Interface mutations in a nanobody against a eukaryotic cyclin-like domain

The target is a cyclin-like domain-containing protein from a eukaryote, and the sequence used here may be one domain of a longer chain. Cyclin-like domains are compact bundles of helices, best known from the cyclins that regulate cell-division kinases.

Target sequence: MQKESRTVTLQNGKRRIQQLASQMNLNQHCVDTAFNFFKMAVSKQMTRGRKHTHVIAACLYLTCRAEKTPHMLLDFSDVLQVNVYTLGRTYLHLAKELCINLPDVGQ

The binder is a nanobody (VHH), a single antibody domain that contacts its target mainly through three loops, CDR1, CDR2 and CDR3.

Starting nanobody: QVQLQESGGGTVQPGGSLKLSCSAAPETNYRVVAMGWFRQAPGQEREFVAGITLGSGKIYYADSVKGRFTISRDNAMNAVYLQMNSVKAEDTAVYYCAALVTIRRGDYIYDEFYWGQGTQVTVSS

Modelled complex:
């Protein structure tokens, strides 16, 4: 993985996270947190062979779950006009690969 | 927890048809907002097949099944169906029902995916 390609990927990713966060009324803390997740995802080569839009949305959704904001996966699907199942699959894969434990939600 | 019941799996000849069913047990503390199907062949990752959102009725298909499979829902039976036509050997897999549910816990509302136990579909002569 070349550094110049990584740098461009991260710059575009940050811009797109900021854009999506604005559409979802998410604050700068959520942007910064989601971008940290995105940097980790790029480091693990999770953007190869899949749409960056899905990884970016998954990072923001993971942030929403971690911060307990009332943002739903379907909301991201509607804003981005992407398949909610593909987005959910990407989110679950991201959470697994980054070893993120989400708040207890079933009890 | 959310309980999903799949049925309808079995053996079918190439070019034949099969219909899968999935229902979610009613619960007061969650709302099913989307239902669909994934499948997993031996040694493969679980892959998306088809899905429907229950509010808007928006339907999604994987490219590999588009034109051959049809997803539908039955509000009276609280169920979704996958009609599999013109089946091929590559359709052989365990088919899992998947549900996206919205859960309320106090002031916190979130969503989560739940999976059925799976039903085997085998396409063979």
């Amino acid at each position: 993985m070349q550094k110049e390609s990584r740098t461009v990927t991260l710059q575009n990713g940050k811009r797109r996270i900021q854009q999506l966060a604005s559409q979802m009324n998410l604050n700068q803390h959520c942007v910064d947190t989601a971008f940290n997740f995105f940097k980790m995802a790029v480091s693990k080569q999770m953007t190869r062979g899949r749409k960056h839009t899905h990884v970016i949305a998954a990072c923001l959704y993971l942030t929403c779950r971690a911060e307990k904001t009332p943002h739903m996966l379907l909301d991201f699907s509607d804003v981005l006009q992407v398949n909610v199942y593909t987005l959910g699959r990407t989110y679950l894969h991201l959470a697994k690969e980054l070893c993120i434990n989400l708040p207890d939600v079933g009890q | 927890q959310v309980q999903l019941q799949e049925s309808g799996g079995g053996t079918v000849q190439p070019g034949g048809s099969l219909k899968l069913s999935c229902s979610a047990a009613p619960e007061t503390n969650y709302r099913v907002v989307a239902m669909g199907w994934f499948r997993q062949a031996p040694g493969q990752e679980r892959e998306f097949v088809a899905g429907i959102t229950l509010g808007s009725g928006k339907i999604y298909y994987a490219d590999s099944v588009k034109g051959r499979f049809t997803i539908s829902r039955d509000n009276a039976m609280n169920a979704v169906y996958l009609q599999m036509n013109s089946v091929k050997a590559e359709d052989t897999a365990v088919y899992y029902c998947a549900a996206l549910v919205t859960i309320r816990r106090g002031d916190y509302i979130y969503d989560e995916f739940y999976w059925g136990q799976g039903t085997q579909v085998t396409v063979s002569s």

Both chains are numbered sequentially from their first residue, not by an antibody scheme. All structures and outcomes below are computational predictions, judged at the binding interface, and none is a laboratory measurement.

The site on the target combines helical residues, among them Y61, R65, L73, L74, D78, Y85, G88 and Y91, with loop residues such as K68, P70, M72, N83, D104, V105 and Q107. It therefore offers greasy surface (L73, L74, M72), an aromatic ring (Y85), and charges of both signs (R65 and K68 positive, D78 and D104 negative). In the starting model, CDR1 and CDR2 of the nanobody lie near L74, N83 and Y85. CDR3 covers the rest: D111 hydrogen-bonds to Y61 and to the backbone of L73, E112 forms a salt bridge with R65, and F113 sits against L73, Y85 and G88. This nanobody is the first baseline. Each mutant below is compared with the baseline of the moment, and replaces it only if it ranks higher.

The first mutant combines M35F in CDR1 with L100I in CDR3, and it ranks lower than the baseline, which stays. In the baseline, the backbone of M35 hydrogen-bonds to target Y85, and the L100 side chain rests on target L74. The model finds no reliable placement for the mutant, so its new contacts cannot be described. Both replacements are hydrophobic, so loss of greasy character does not explain the result, and the two mutations cannot be told apart.

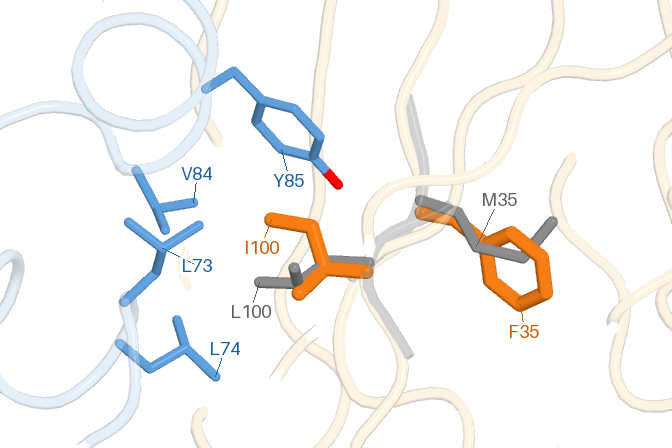
Close-up of M35F and L100I with target residues L73, L74, V84 and Y85; old side chains are gray, new ones orange and target residues blue. The close-ups each come from a single predicted structure, whose polar contacts are dashed; the description keeps to bonds found in a majority of the models.

V33T, a single mutation in CDR1, also ranks lower, and the baseline is kept. V33 sits against target L74, whereas T33 makes only slight contact with it. Elsewhere Y108 gains hydrogen bonds to R65, but D111 loses its hydrogen bond to Y61 and F113 its contact with L73. A likely reason is that threonine, being more polar than valine, suits the greasy L74 less well.

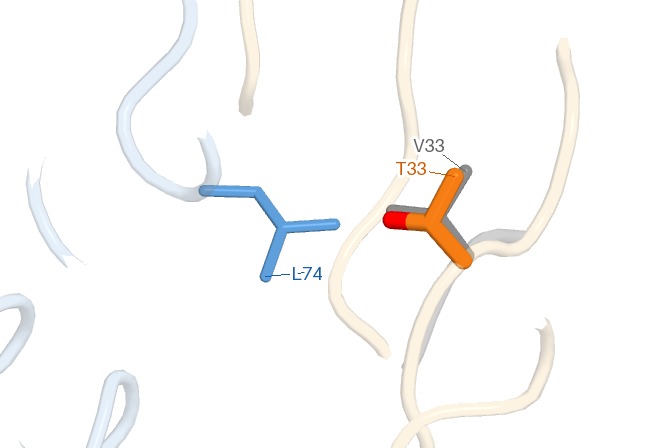
Close-up of V33T beside target residue L74.

Y110F, in CDR3, ranks higher than the baseline and is carried forward. Y110 lies against target R65 and V105; F110 keeps the contact with R65 but not the one with V105. The mutation removes a hydroxyl and leaves the aromatic ring. The contacts do not explain the gain, since the mutant shows less contact here rather than more.

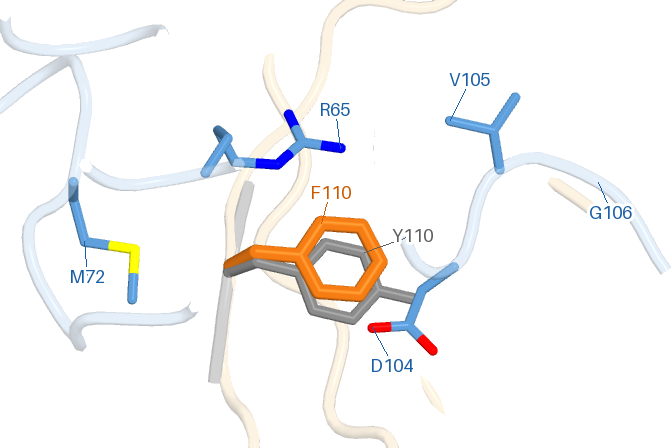
Close-up of Y110F with target residues R65, M72, D104, V105 and G106.

At the same position, F110L makes the nanobody much less likely to bind, by the model, and the baseline keeps F110. The phenylalanine ring rests on target R65. With leucine the model no longer gives a trustworthy arrangement of the complex, so no replacement contact can be named. Leucine is still hydrophobic but has no ring, which suggests that aromatic character matters beside the charged R65.

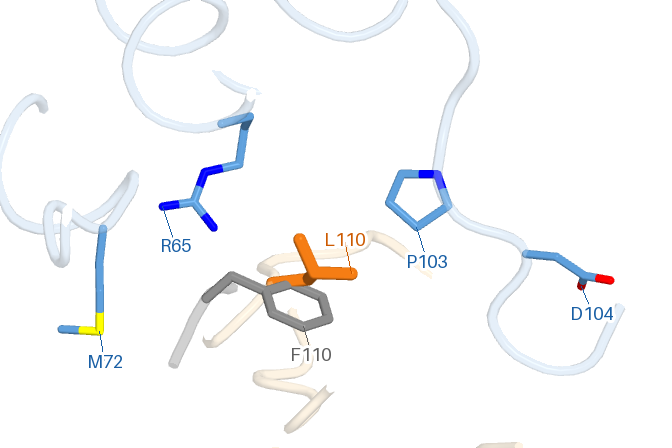
Close-up of F110L with target residues R65, M72, P103 and D104.

The next mutant pairs V33T in CDR1 with I52G in CDR2. Its computed binding goes up, and both mutations join the baseline. T33 again has only a slight contact with target L74. At position 52 the backbone hydrogen bond to Y85 survives the change from isoleucine to glycine, as a bond made by the backbone can. Nearby, K58 gains a salt bridge with target D78, a natural match of opposite charges that may contribute to the gain. V33T ranks lower when tried alone on the starting nanobody, but the background here also carries F110, so the improvement cannot be assigned cleanly to I52G.

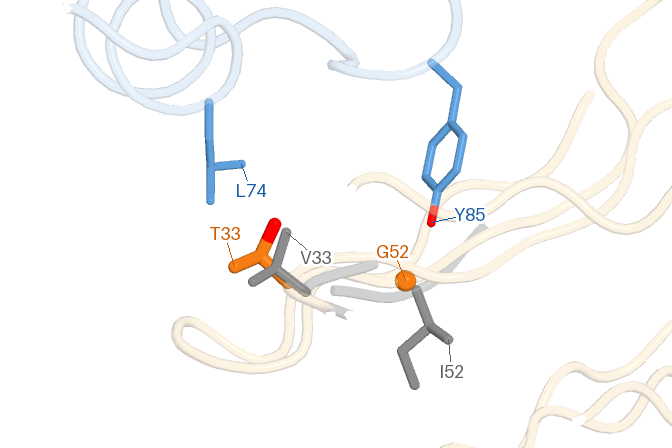
Close-up of V33T and I52G with target residues L74 and Y85.

G51T and T53S, both in CDR2, together rank far lower, and the baseline is unchanged. G51 only grazes target Y85, and T53 only grazes L74 and V84. The new side chains make fuller contact, T51 with Y85 and S53 with L74. Around them, however, the backbone hydrogen bond from M35 to Y85, the salt bridge from E45 to R89 and the contact of F48 with Y85 all disappear. Perhaps the added bulk at position 51 disturbs its neighbors, though the pair does not show which mutation is responsible.

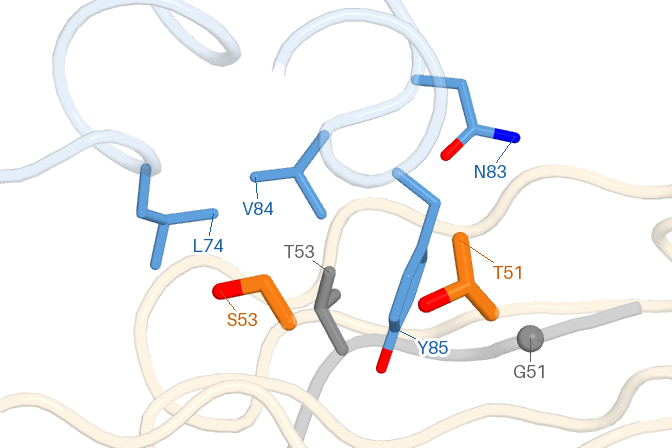
Close-up of G51T and T53S with target residues L74, N83, V84 and Y85.

D111T, in the middle of CDR3, ranks far below the baseline, which keeps D111. The aspartate side chain hydrogen-bonds to target Y61 and to the backbone of L73 and L74, while its own backbone bonds to Y61 and R65. T111 keeps the backbone bond to Y61 and the contacts with M72 and L73, but loses the other hydrogen bonds. Threonine is polar yet uncharged, so the likely cost is the loss of the aspartate's negatively charged group.

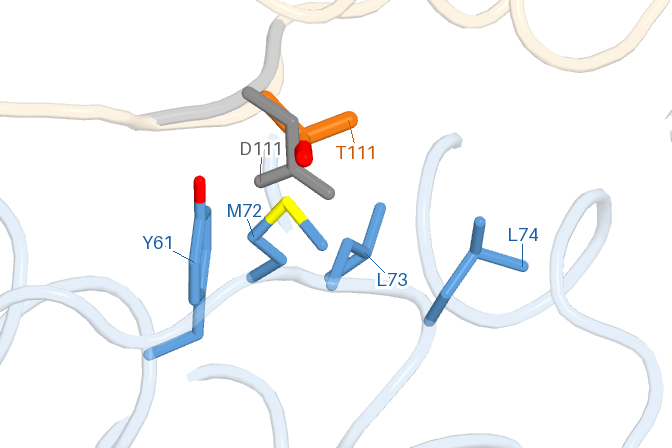
Close-up of D111T with target residues Y61, M72, L73 and L74.

T102V and F110Y, both in CDR3, come together in a mutant that ranks higher and becomes the baseline. T102 rests on target M72, and V102 has no lasting contact with the target. At position 110 the tyrosine returns; it touches R65 and D104 and hydrogen-bonds to D104. E112 now also reaches D104, and Y114 gains a hydrogen bond to the same residue. The restored hydroxyl, a good partner for an acidic side chain, probably helps, but the separate effect of T102V remains unknown.

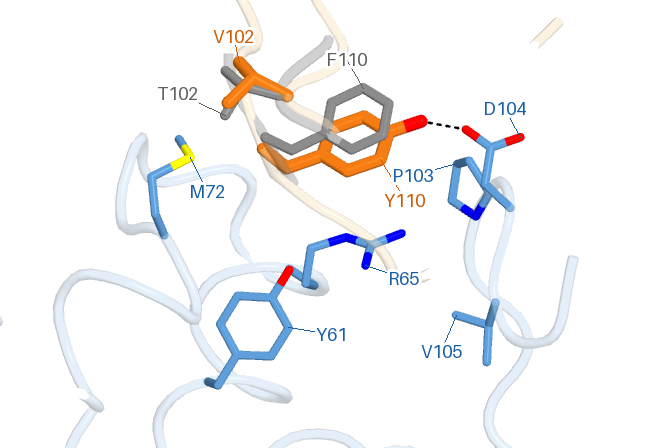
Close-up of T102V and F110Y with target residues Y61, R65, M72, P103, D104 and V105.

T53I in CDR2 with Y114E in CDR3 is less likely to bind than the baseline, by the model, and is not kept. I53 settles against target L74, which T53 only grazes. Y114 hydrogen-bonds to D104 and lies against D104 and Q107, whereas E114 has no steady contact with the target. The bonds from K58 to D78 and from Y110 to D104 are lost as well. A glutamate facing D104 brings two negative charges near each other, a plausible cause, although T53I is not tested separately.

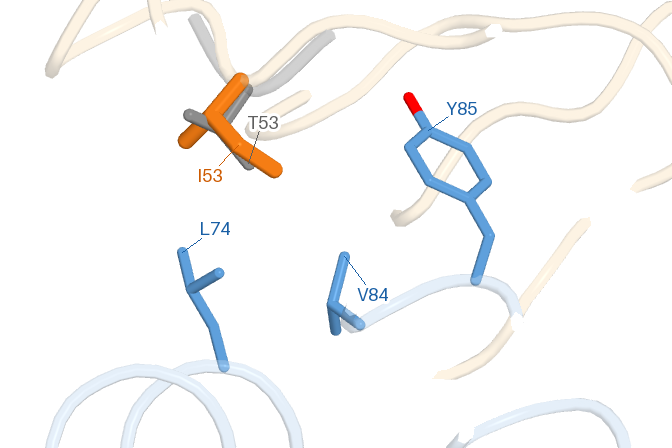
Close-up of T53I with target residues L74, V84 and Y85.

E112L, in CDR3, sends computed binding sharply down, and the baseline retains E112. The glutamate holds target R65 through a salt bridge, hydrogen-bonds to Y91 and touches D104 and V105. L112 touches only V105 and G106. The neighboring D111 also loses its backbone bonds to Y61 and R65, and Y110 its bond to D104. Leucine carries no charge and so cannot answer the positive R65, which is the simplest reading of the fall.

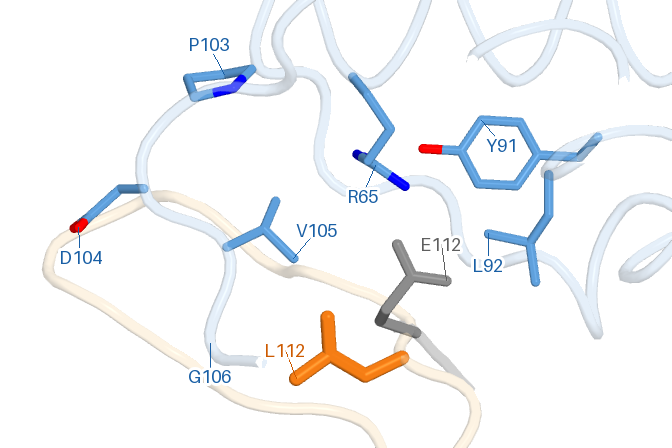
Close-up of E112L with target residues R65, Y91, L92, P103, D104, V105 and G106.

L100K and E112A, again in CDR3, form a mutant that ranks far lower, so the baseline stands. L100 lies on the greasy L74 of the target, and E112 makes the salt bridge with R65. The model does not settle on a dependable pose for this mutant, so what K100 and A112 touch is unknown. Alanine, like leucine, cannot pair with R65, and lysine puts a charge where a hydrophobic side chain was; either change could be costly, and the pair does not separate them.

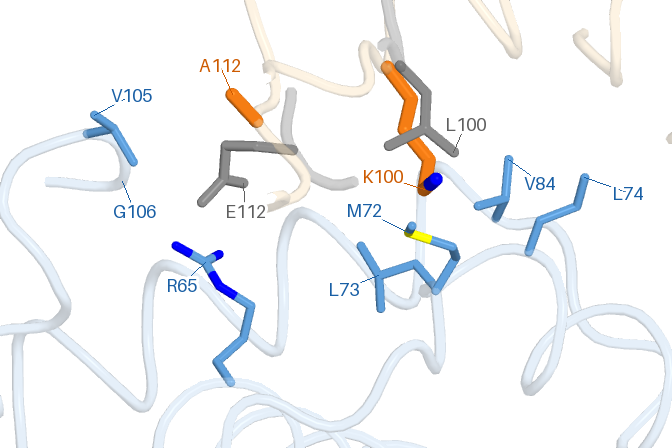
Close-up of L100K and E112A with target residues R65, M72, L73, L74, V84, V105 and G106.

I109P, near the tip of CDR3, ranks lower than the baseline and is dropped. I109 rests on target P70 and M72, and P109 still does. What changes is nearby: Y108 loses its hydrogen bonds to R65 and to the backbone of R65, and E112 its contact with D104. Proline is the most rigid residue in the backbone, so it may hold the loop in a shape that suits these neighbors poorly.

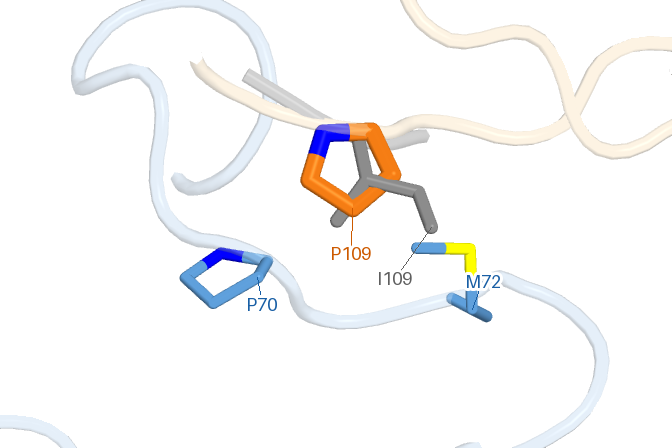
Close-up of I109P with target residues P70 and M72.

G36L in CDR1 and G52L in CDR2 together leave the nanobody far less likely to bind, by the model, and neither is adopted. G36 just reaches target Y85, and L36 just reaches V84 instead. G52 gives a backbone hydrogen bond to Y85, while L52 has no steady contact. M35 loses its own backbone bond to Y85, K58 its salt bridge with D78, and Y60 its contact with Y85. Two bulky side chains in place of two glycines may crowd this region, but the blame cannot be divided.

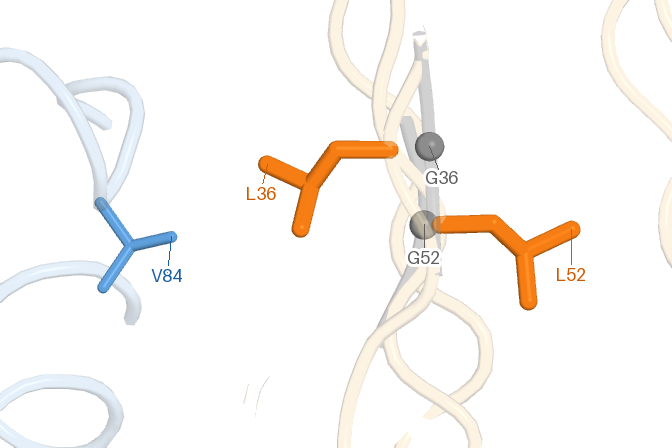
Close-up of G36L and G52L near target residue V84, with the old binder laid onto the new pose.

A34W in CDR1 and F113E in CDR3 make up a mutant that ranks far below the baseline, which does not change. A34 makes a light contact with target Y85, and F113 lies against L73, Y85 and G88. No dependable pose emerges for the mutant, so its contacts stay undescribed. A charged glutamate is a poor substitute for phenylalanine on this largely greasy surface, and tryptophan is far larger than alanine; which matters more is not resolved.

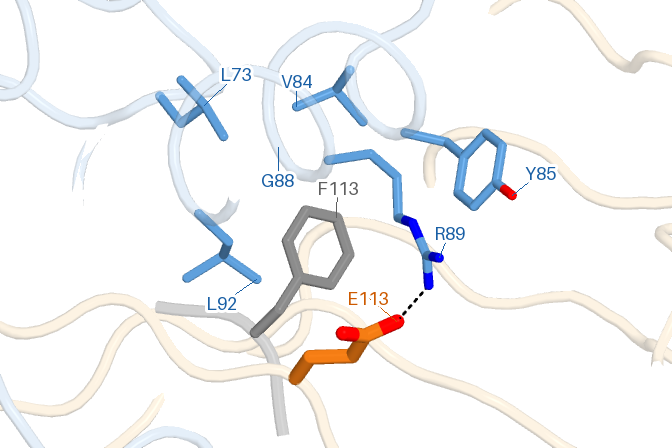
Close-up of F113E with target residues L73, V84, Y85, G88, R89 and L92.

G52S and Y60D, both in CDR2, lower the ranking, and the baseline remains. S52 preserves the backbone hydrogen bond to target Y85. Y60 rests on N83 and Y85, but D60 has no steady contact with the target. K58 loses both its salt bridge with D78 and its hydrogen bond to Q81. Aspartate is small, charged and without a ring, so it cannot replace tyrosine against Y85. That makes Y60D the more visible loss, though not a proven cause.

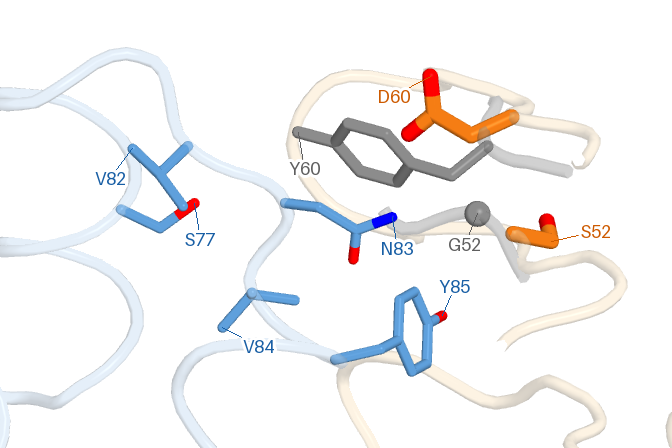
Close-up of G52S and Y60D with target residues S77, V82, N83, V84 and Y85.

G36I in CDR1 with I109V in CDR3 ranks far lower, and the baseline is retained. I36 gains a fuller contact with target Y85 than G36 has. V109 keeps its contact with M72 but loses the one with P70. Meanwhile the backbone bonds of M35 and G52 to Y85 vanish, as does the K58 salt bridge with D78. Since valine differs little from isoleucine, the bulk added at position 36 is the likelier source of trouble, but this remains an inference from a pair.

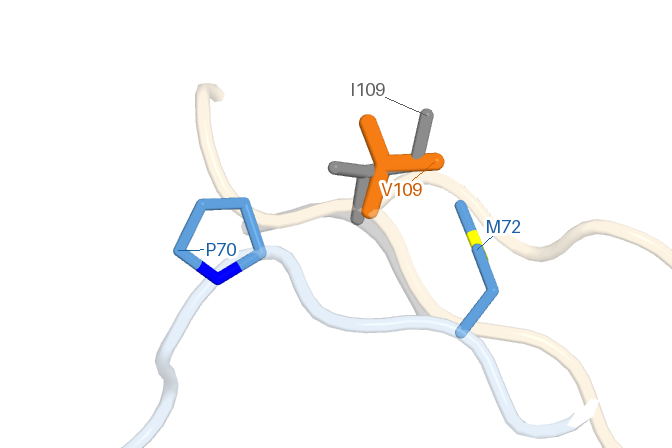
Close-up of I109V with target residues P70 and M72.

Y108P, a single mutation in CDR3, causes a large drop in computed binding and is rejected. The Y108 side chain hydrogen-bonds to target R65, both to its side chain and to its backbone, and lies on K68. P108 touches K68, T69 and P70 but makes no hydrogen bond to R65. Further along the loop, D111 loses its backbone bond to R65, E112 its bond to Y91, and Y114 its bond to D104. Proline has neither a hydroxyl nor an aromatic ring, so it cannot do the work of tyrosine here.

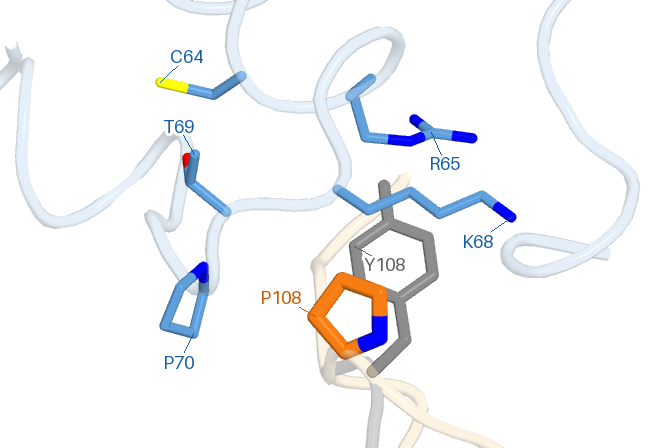
Close-up of Y108P with target residues C64, R65, K68, T69 and P70.

Y60H, in CDR2, ranks far lower than the baseline, which again keeps Y60. The tyrosine touches target N83 and Y85; the histidine keeps N83 but not Y85. The salt bridge from K58 to D78 is lost, and so are the contacts of Y114 with D104. Histidine is aromatic but smaller and more polar, which may make it a weaker partner for the ring of Y85.

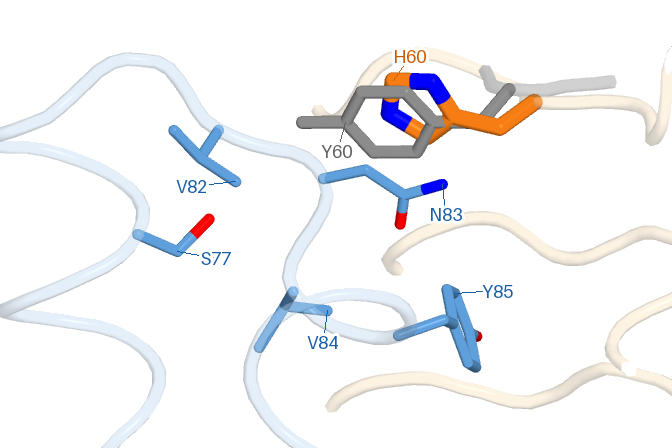
Close-up of Y60H with target residues S77, V82, N83, V84 and Y85.

The best design overall is therefore the baseline set by the mutant T102V, F110Y. It differs from the starting nanobody by V33T, I52G and T102V, because position 110 is tyrosine once more. It ranks far higher than the start, and the model is confident of its interface. Besides the contacts already described, R105 of the nanobody forms a salt bridge with target D104, and the backbone of W115 hydrogen-bonds to the backbone of Q107.

Final nanobody: QVQLQESGGGTVQPGGSLKLSCSAAPETNYRVTAMGWFRQAPGQEREFVAGGTLGSGKIYYADSVKGRFTISRDNAMNAVYLQMNSVKAEDTAVYYCAALVVIRRGDYIYDEFYWGQGTQVTVSS

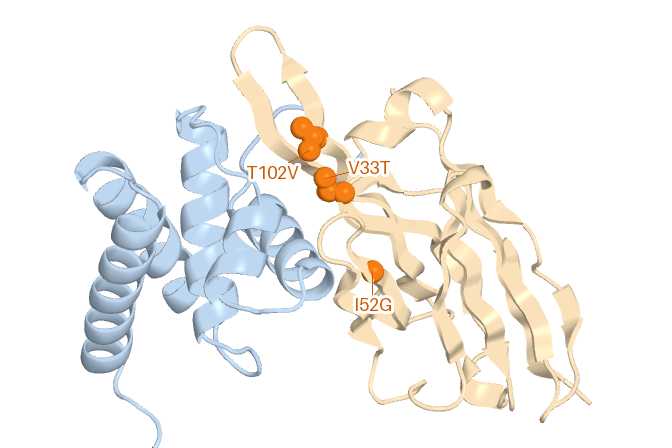
The whole final complex, with the target pale blue, the binder pale orange and the side chains that differ from the start shown as orange spheres.

For this target, the predictions favor a binder that works mainly through CDR3 and is supported by CDR2. The clearest lessons come from mutations tried alone. Position 111 favors aspartate, whose side chain bonds to Y61 and to the backbone of L73 and L74; threonine falls far short. Position 112 favors glutamate, which answers the positive R65, and leucine there is costly. Position 108 favors tyrosine, which bonds to R65 and covers K68, and proline fails badly. Position 109 favors isoleucine over proline against P70 and M72. Position 60 favors tyrosine beside N83 and Y85, with histidine much worse. Position 110 favors an aromatic side chain: phenylalanine and tyrosine each appear in a mutant that ranks higher, and leucine ranks far lower.

Other lessons are less certain, because the mutations came in pairs. Position 113 appears to want a hydrophobic ring against L73 and Y85, and position 114 a tyrosine rather than an acid beside D104. Leucine at position 100 suits L74, and neither isoleucine nor lysine appears in a better mutant. Glycine at position 36 seems worth keeping, since both larger replacements belong to mutants that rank far lower. Glycine at position 52 belongs to a better mutant, and its backbone bond to Y85 accompanies the useful pairing of K58 with D78. Threonine at position 33 depends on its setting, ranking lower alone but higher alongside I52G. Valine at position 102 is acceptable in the best design, though its own effect is unknown.

What to avoid follows from the same chemistry. The predictions disfavor removing the acids that face R65 and Y61, putting proline at positions 108 or 109, and, more tentatively, placing acids near D104 or bulky side chains where CDR1 and CDR2 pass close to Y85. A new contact is not enough by itself: several mutants gain one at the mutated position and still rank lower when neighboring bonds are lost.